# Editing a minibinder against an Arenimonas galactosyldiacylglycerol synthase

The surface this binder covers is rich in aspartate and glutamate, with aromatic and leucine side chains lying among the acids. It spans helices, strands and loops of galactosyldiacylglycerol synthase from Arenimonas, and the sequence here may be just one domain of that protein.

Target: MFRISLKGSRTTLGDIGEADLKILVDQFEEEHSNDRDYFVNADSLQLLVEAGISPDFADMLRIALANAGAGDGDGIDIVWQRV

Starting minibinder, 67 residues: SYTPEQAARVENFLRRYGRFMIETGMASKYRSIERSLKHPKVVLVLIDVYEKEVEAAQAKAAAAKQQ

In silico complex, binder last:
């Protein structure tokens, strides 16, 4: 299992499986970095949904965006770690 | 990583539309592109979406001047 958290507050959003993590990493392929943080807004979330993330992971990210008050174009920074 | 063509796509987008986005209230979308630059696939998707929005806003502004 892999835990998803907000980068700044380290608030845990939930845990995801290997299939969801693979999609996240594949869509957010790093140019020159091996860090595990990602900026996600509603538009890049839609990219992940179209790539096939689970409804639970999609809902986790939608709720996090709403809780952050992320308006049009705004987003959150998430990080992941193996647990 | 970016191909030369993808890098040019991003650079041309920012040069062409960046000021308009900042000046017309699309600044958060402009900033989201900047924050996504380390992820080539993501930034290219965002650019495709936001270019359509910018062009529509430019057309609406031009139409308003004719009324």
């Amino acid at each position: 299992m892999f835990r998803i958290s907000l980068k700044g507050s380290r608030t845990t959003l939930g845990d995801i499986g290997e299939a969801d993590l693979k999609i996240l990493v594949d869509q957010f392929e790093e140019e020159h970095s091996n860090d595990r943080d990602y900026f996600v807004n509603a538009d890049s979330l839609q990219l992940l949904v179209e790539a096939g993330i689970s409804p639970d992971f999609a809902d986790m990210l939608r709720i996090a965006l709403a809780n952050a008050g992320a308006g049009d174009g705004d987003g959150i920074d998430i990080v992941w770690q193996r647990v | 990583s970016y191909t030369p063509e993808q890098a040019a796509r991003v650079e041309n987008f920012l040069r062409r539309y960046g000021r308009f986005m900042i000046e017309t209230g699309m600044a958060s979308k402009y900033r989201s592109i900047e924050r996504s630059l380390k992820h080539p696939k993501v930034v290219l998707v965002l650019i495709d979406v936001y270019e359509k929005e910018v062009e529509a806003a430019q057309a609406k502004a031009a139409a308003a001047k004719q009324q």

All structures and binding effects here are computed rather than measured, and may be mistaken. Each candidate is built from, and compared with, the working design, meaning the best so far. Residues belong to the binder unless marked as the target's.

## S32K/R35E/K41R

Does S32K/R35E/K41R make a better binder than the starting design?

Prediction: No, a far poorer one, with no reliable placement on the target. In helix 2, S32 and R35 originally rest against target F39, and R35 forms a salt bridge with target D77. Reversing that charge plausibly creates repulsion, though the other edits may contribute.

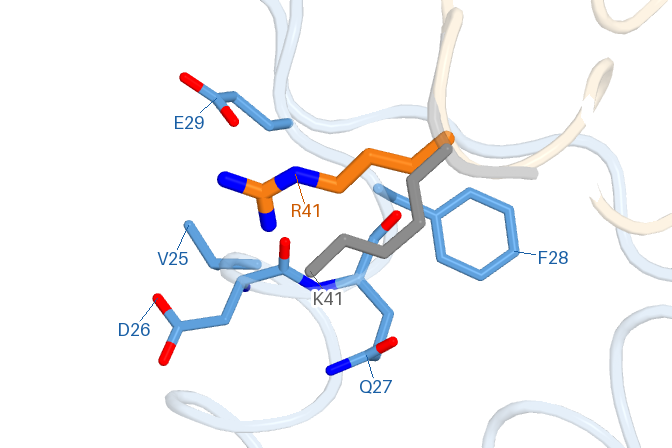
K41R overlaid on the earlier pose near target D26 and Q27, with the old side chain gray, the new orange and target residues blue. These views use one predicted model apiece and draw its polar contacts as dashes; a bond that most other predictions lack is treated as absent in the text.

## K38E/P40K/L46V

What would you anticipate from K38E/P40K/L46V?

Prediction: A steep decline in binding, leaving the complex uncertain. Loop residue K38 pairs with target D35 and D37, which would probably repel a glutamate. Replacing rigid P40, or shortening L46 against target D43, could also hurt.

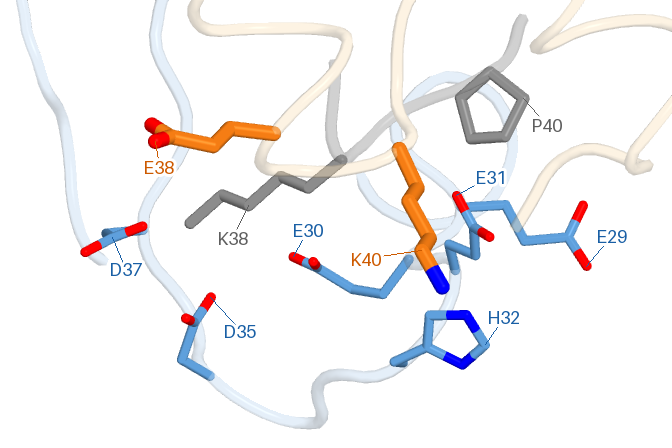
K38E/P40K overlaid on the earlier pose near target E31, D35 and D37.

## S28T/K38L/Y50K

How does S28T/K38L/Y50K affect target engagement?

Prediction: Probably much weaker engagement, without a dependable bound arrangement. Leucine cannot keep K38's salt bridges, and lysine lacks the hydroxyl of Y50, which hydrogen-bonds to target N41 and D43. S28, bonded to the backbone of target D72, changes too, so the cause is unresolved.

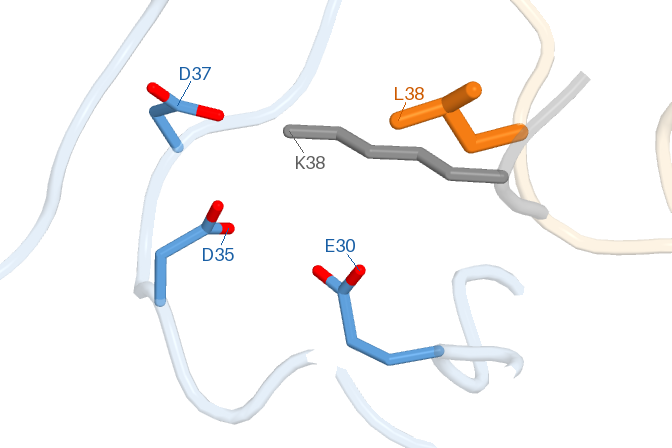
K38L overlaid on the earlier pose near target E30, D35 and D37.

## S1N/K29N/Y50A

Does S1N/K29N/Y50A strengthen the binder's hold?

Prediction: No, it gets far weaker, and the binder's position is unclear. S1 only grazes the target, so the likelier costs are K29's salt bridge with target D72 and Y50's hydrogen bonds and packing.

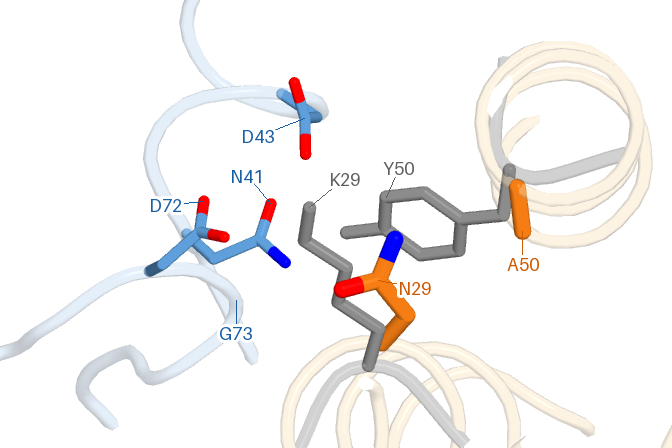
K29N/Y50A overlaid on the earlier pose near target N41, D43 and D72.

## K29Q/L37D/H39K/L46M

Does K29Q/L37D/H39K/L46M leave affinity intact?

Prediction: No, affinity drops sharply, and no trustworthy complex emerges. K29 loses its charge beside target D72, and L46 changes shape beside target D43. In the loop, H39, which touches target F28, E30 and Y38, is replaced while L37 turns acidic. No single edit can be blamed.

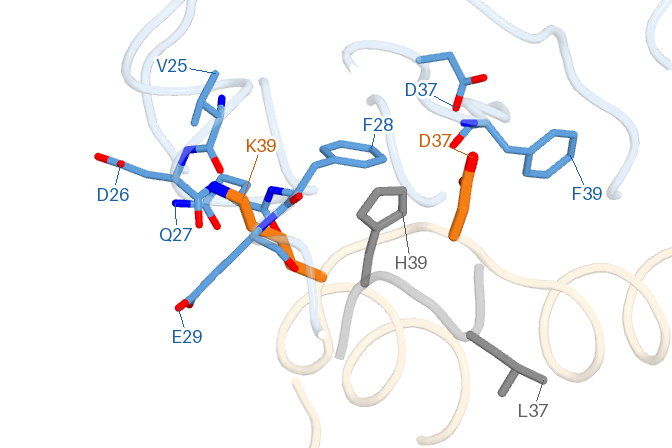
L37D/H39K overlaid on the earlier pose near target F28, E29 and D37.

## Y2N/S28N/P40Y/L46T

True or false: Y2N/S28N/P40Y/L46T binds less tightly than the working design.

Prediction: True, far less tightly, with no settled docking. Y2 lies against target E31 and L46 against target D43. Smaller polar replacements may lose that packing, while S28N and P40Y add bulk near the interface.

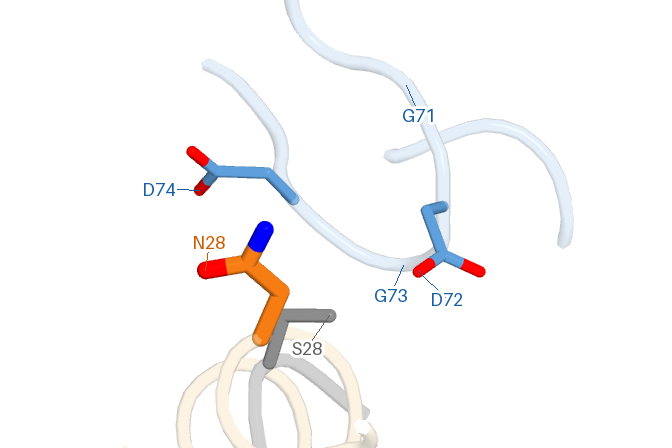
S28N near target D72, G73 and D74.

## S28G/S32A/S36N

Is the S28G/S32A/S36N candidate a better binder?

Prediction: No, it is poorer. G28 gives up serine's hydrogen bond to target D72, and N36 packs against target F39 as A32 recedes. Elsewhere, R31 pairs with target D74 and K41 bonds to target D26, but H39 loses packing on target E30 and E53 nears target D43, acid beside acid. The losses may outweigh the gains.

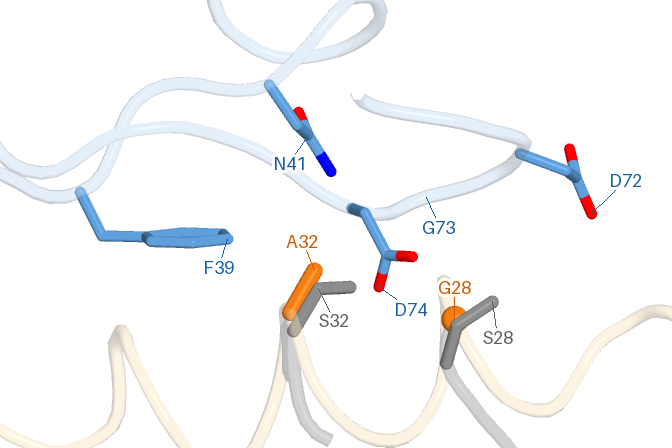
S28G/S32A near target F39, N41 and D72.

## R15E/R19D/A64K

What outcome would you expect from R15E/R19D/A64K?

Prediction: Essentially no change in binding. These positions in helices 1 and 3 make no lasting target contact before or after, which may explain why even charge reversals are tolerated. The starting sequence remains the working design.

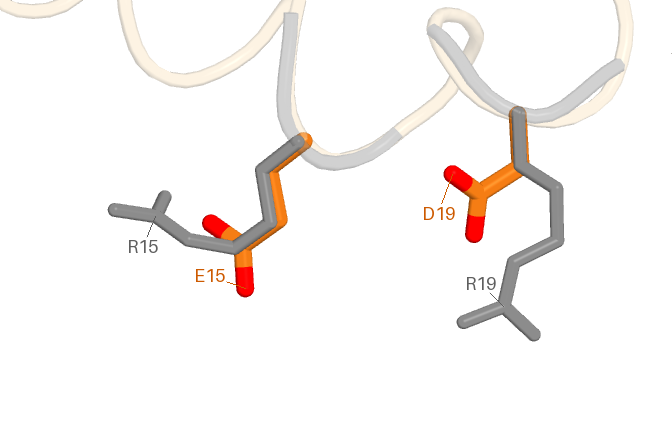
R15E/R19D, with no target residue close enough to draw.

## I33V/S36N/V45Y

What does I33V/S36N/V45Y do to engagement?

Prediction: It probably strengthens it. In helix 3, V45 touches only target L47, whereas Y45 spreads across target Q46, L47 and E50 and hydrogen-bonds to that glutamate. Tyrosine's reach is a plausible explanation, although it is not tested alone. V33 stays off the interface, N36 only skims it, and K38 loses its bridge to target D37. All three edits carry forward.

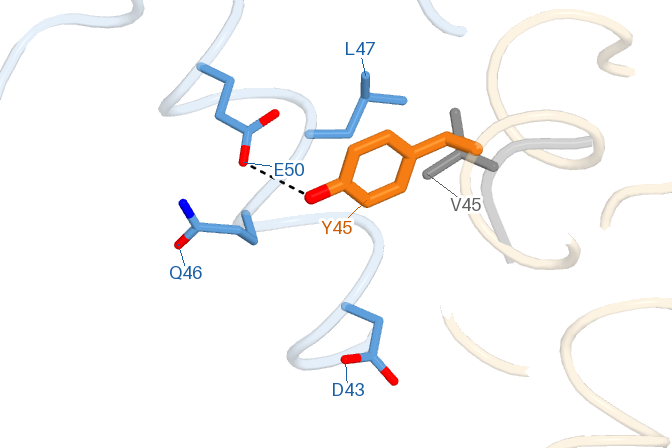
V45Y near target Q46, L47 and E50.

## Y2L/R35I/N36W

Does Y2L/R35I/N36W tighten the hold on the target?

Prediction: No, binding weakens greatly, and the placement becomes unreliable. Isoleucine cannot reproduce R35's bridge to target D77, and tryptophan may crowd target F28 and F39. Y2L also removes the ring beside target E31.

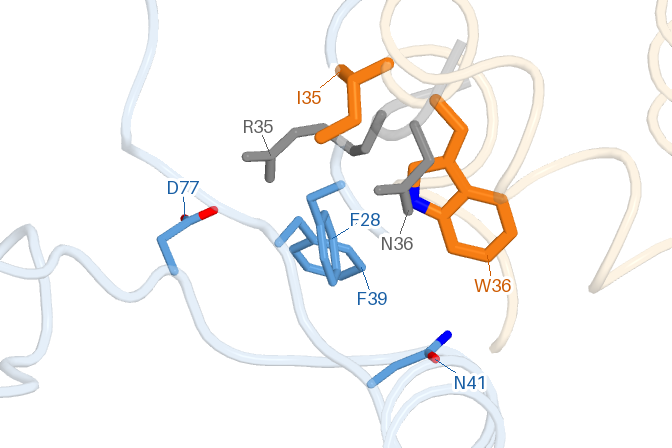
R35I/N36W overlaid on the earlier pose near target F28, F39 and D77.

## N12D/S32A/H39K

Is affinity unchanged by N12D/S32A/H39K?

Prediction: No, it increases. K39 keeps histidine's packing on target F28 and E30, adds a salt bridge to the latter, and shifts a backbone hydrogen bond from target F28 to target D37. A full positive charge plausibly suits this acidic spot. A32 gives up serine's bond to target N41, and D12 lies off the interface.

All three edits join the working design. H39K and S32A each appear in a poorer candidate above, so their context seems to matter.

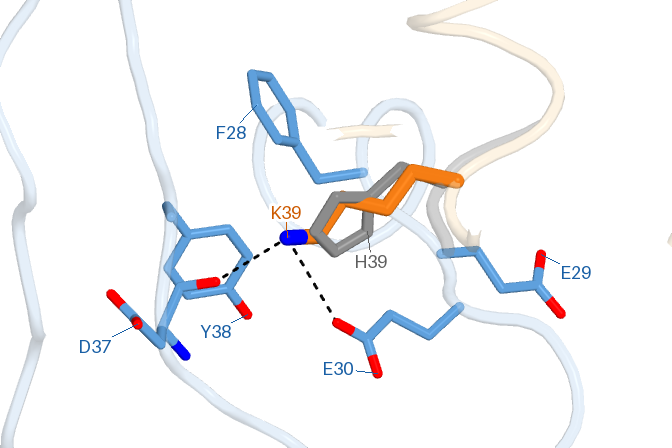
H39K near target F28, E30 and D37.

## S28G/K41R/E53Q

True or false: S28G/K41R/E53Q loosens binding.

Prediction: False; binding is roughly equal. G28 loses serine's bond to target G73, perhaps offset as K29 bonds backbone to backbone with target D72 and R31 pairs with target D74. R41 rests on target Q27 as lysine does, and Q53 removes a like charge near target D43. The edits are not kept.

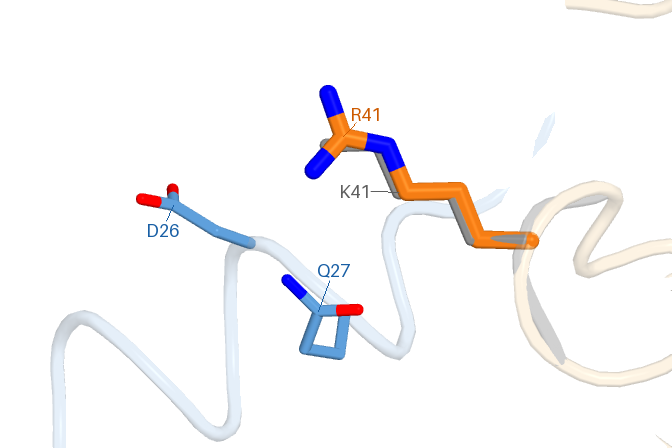
K41R near target D26 and Q27.

## Y2L/T24N/S28G/E34I

Is Y2L/T24N/S28G/E34I a better binder than the working design?

Prediction: Yes, it is better. With G28, the same K29 and R31 contacts appear as in the previous candidate. L2 and K38 lose contacts with target E31, while N24 and I34 have no steady target partners. The contacts do not explain the gain. All four edits carry forward.

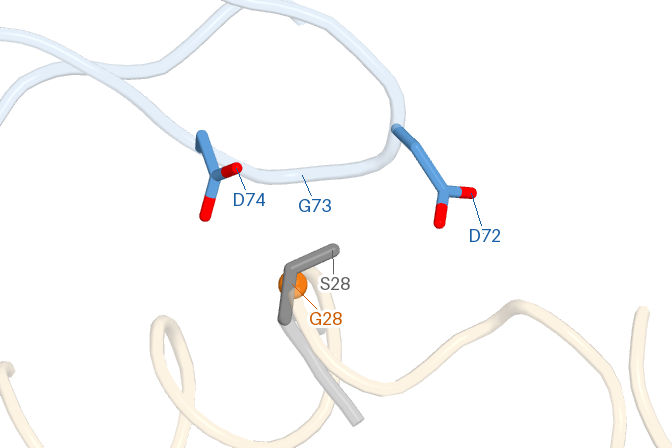
S28G near target D72, G73 and D74.

## I22L/K41R/E55K

If you try I22L/K41R/E55K, what happens to binding?

Prediction: Essentially nothing. Arginine preserves lysine's packing on target Q27, and positions 22 and 55 stay clear of the target. The working design stands.

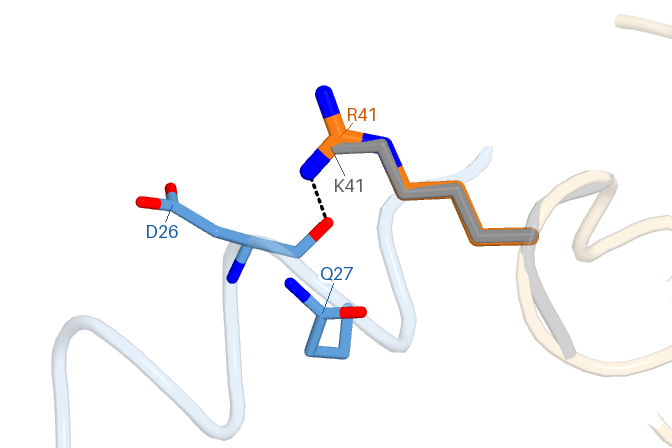
K41R beside target D26 and Q27.

## K41R/E53Q/K60R

What is the consequence of K41R/E53Q/K60R for engagement?

Prediction: Probably no change. R41 still meets target Q27, and position 60 remains outside the interface. Q53 removes the negative charge near target D43, suggesting that this repulsion costs little. Nothing is carried forward.

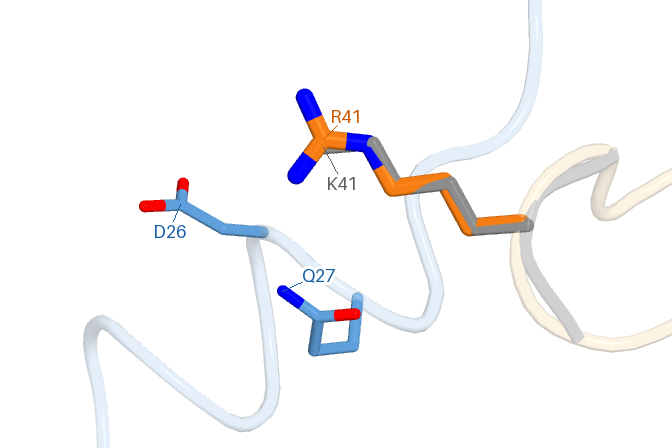
K41R with target D26 and Q27.

## G28R/Y45N/V49N

Does G28R/Y45N/V49N strengthen binding?

Prediction: No, it gets far weaker. N45 touches target L47 and bonds to the backbone of target D43, but loses tyrosine's contacts with target E50. R28 pairs with target D74 in place of R31, K29 regains its bridge to target D72, and position 49 remains marginal. The missing ring is a plausible cause, though not an isolated one.

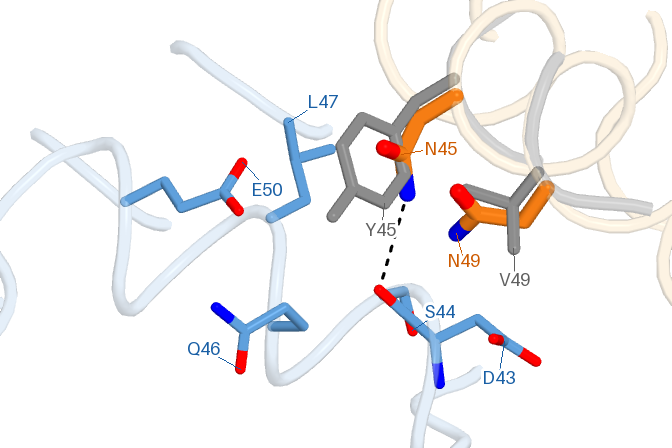
Y45N/V49N near target D43, L47 and E50.

## K41R/E53Q/E55K

Does K41R/E53Q/E55K preserve affinity?

Prediction: Yes, affinity is intact. Position 41 keeps touching target Q27, and neither Q53 nor K55 engages the target. Making helix 3 more positive here seems to add little, and the working design stays.

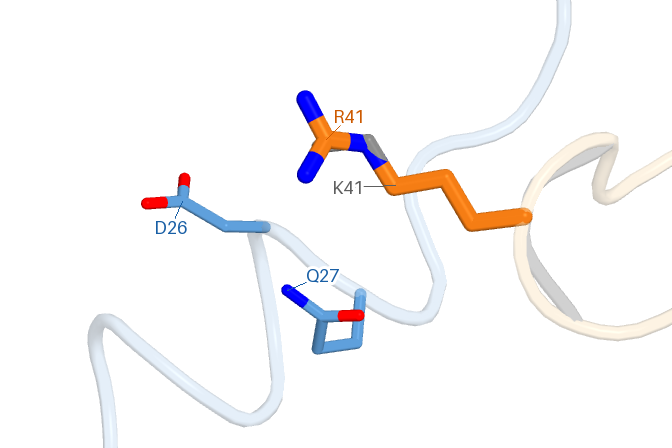
K41R alongside target D26 and Q27.

## A27K/R35Y/V42E/L46A

True or false: A27K/R35Y/V42E/L46A binds less tightly.

Prediction: True, by a wide margin, with no convincing complex. R35Y removes the charge facing target D77, V42E puts an acid against hydrophobic target F28 and L47, and L46A trims the side chain on target D43. Any could contribute, as could A27K near target D72.

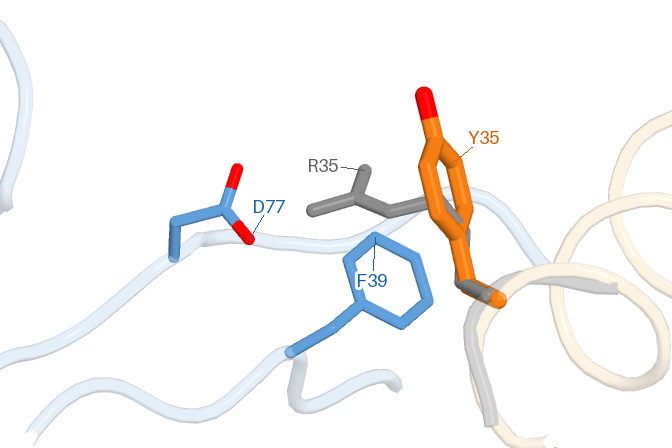
R35Y overlaid on the earlier pose near target F39 and D77.

## What this target wants

The best design overall carries Y2L/N12D/T24N/S28G/S32A/I33V/E34I/S36N/H39K/V45Y. It is predicted to bind far better than the start, with a confidently modelled interface.

Final sequence: SLTPEQAARVEDFLRRYGRFMIENGMAGKYRAVIRNLKKPKVVLYLIDVYEKEVEAAQAKAAAAKQQ

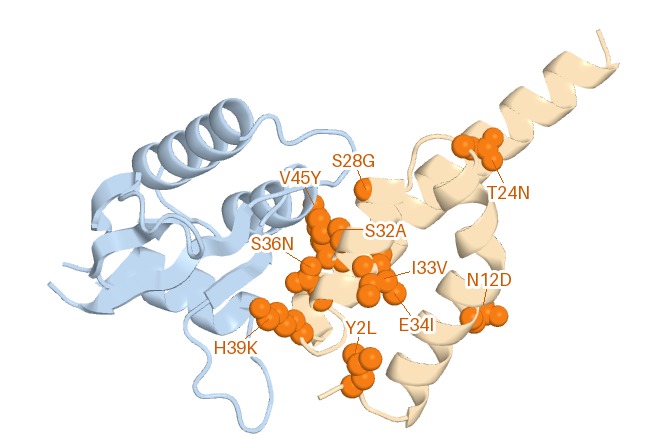
The final complex, with the target pale blue, the binder pale orange and side chains that differ from the start as orange spheres.

The predictions favor positive side chains facing particular acids: R31 at target D74, R35 at target D77 and K39 at target E30, with K29 and K38 retained against the target's loops. Along helix 3, they favor hydrophobic V42 on target F28 and L47, and L46 on target D43. They also favor tyrosines that both pack and hydrogen-bond: Y45 around target L47 and E50, and Y50 around target N41 and D43. Position 41 accepts lysine or arginine.

Because the edits come in groups, individual effects remain inferences. Still, every candidate replacing K29, R35, K38, V42, Y45, L46 or Y50 is predicted to bind far worse. The predictions argue against acids at 35, 38 or 42 and against shrinking the packing side chains of helix 3, and they show little reward for adding positive charge away from the interface.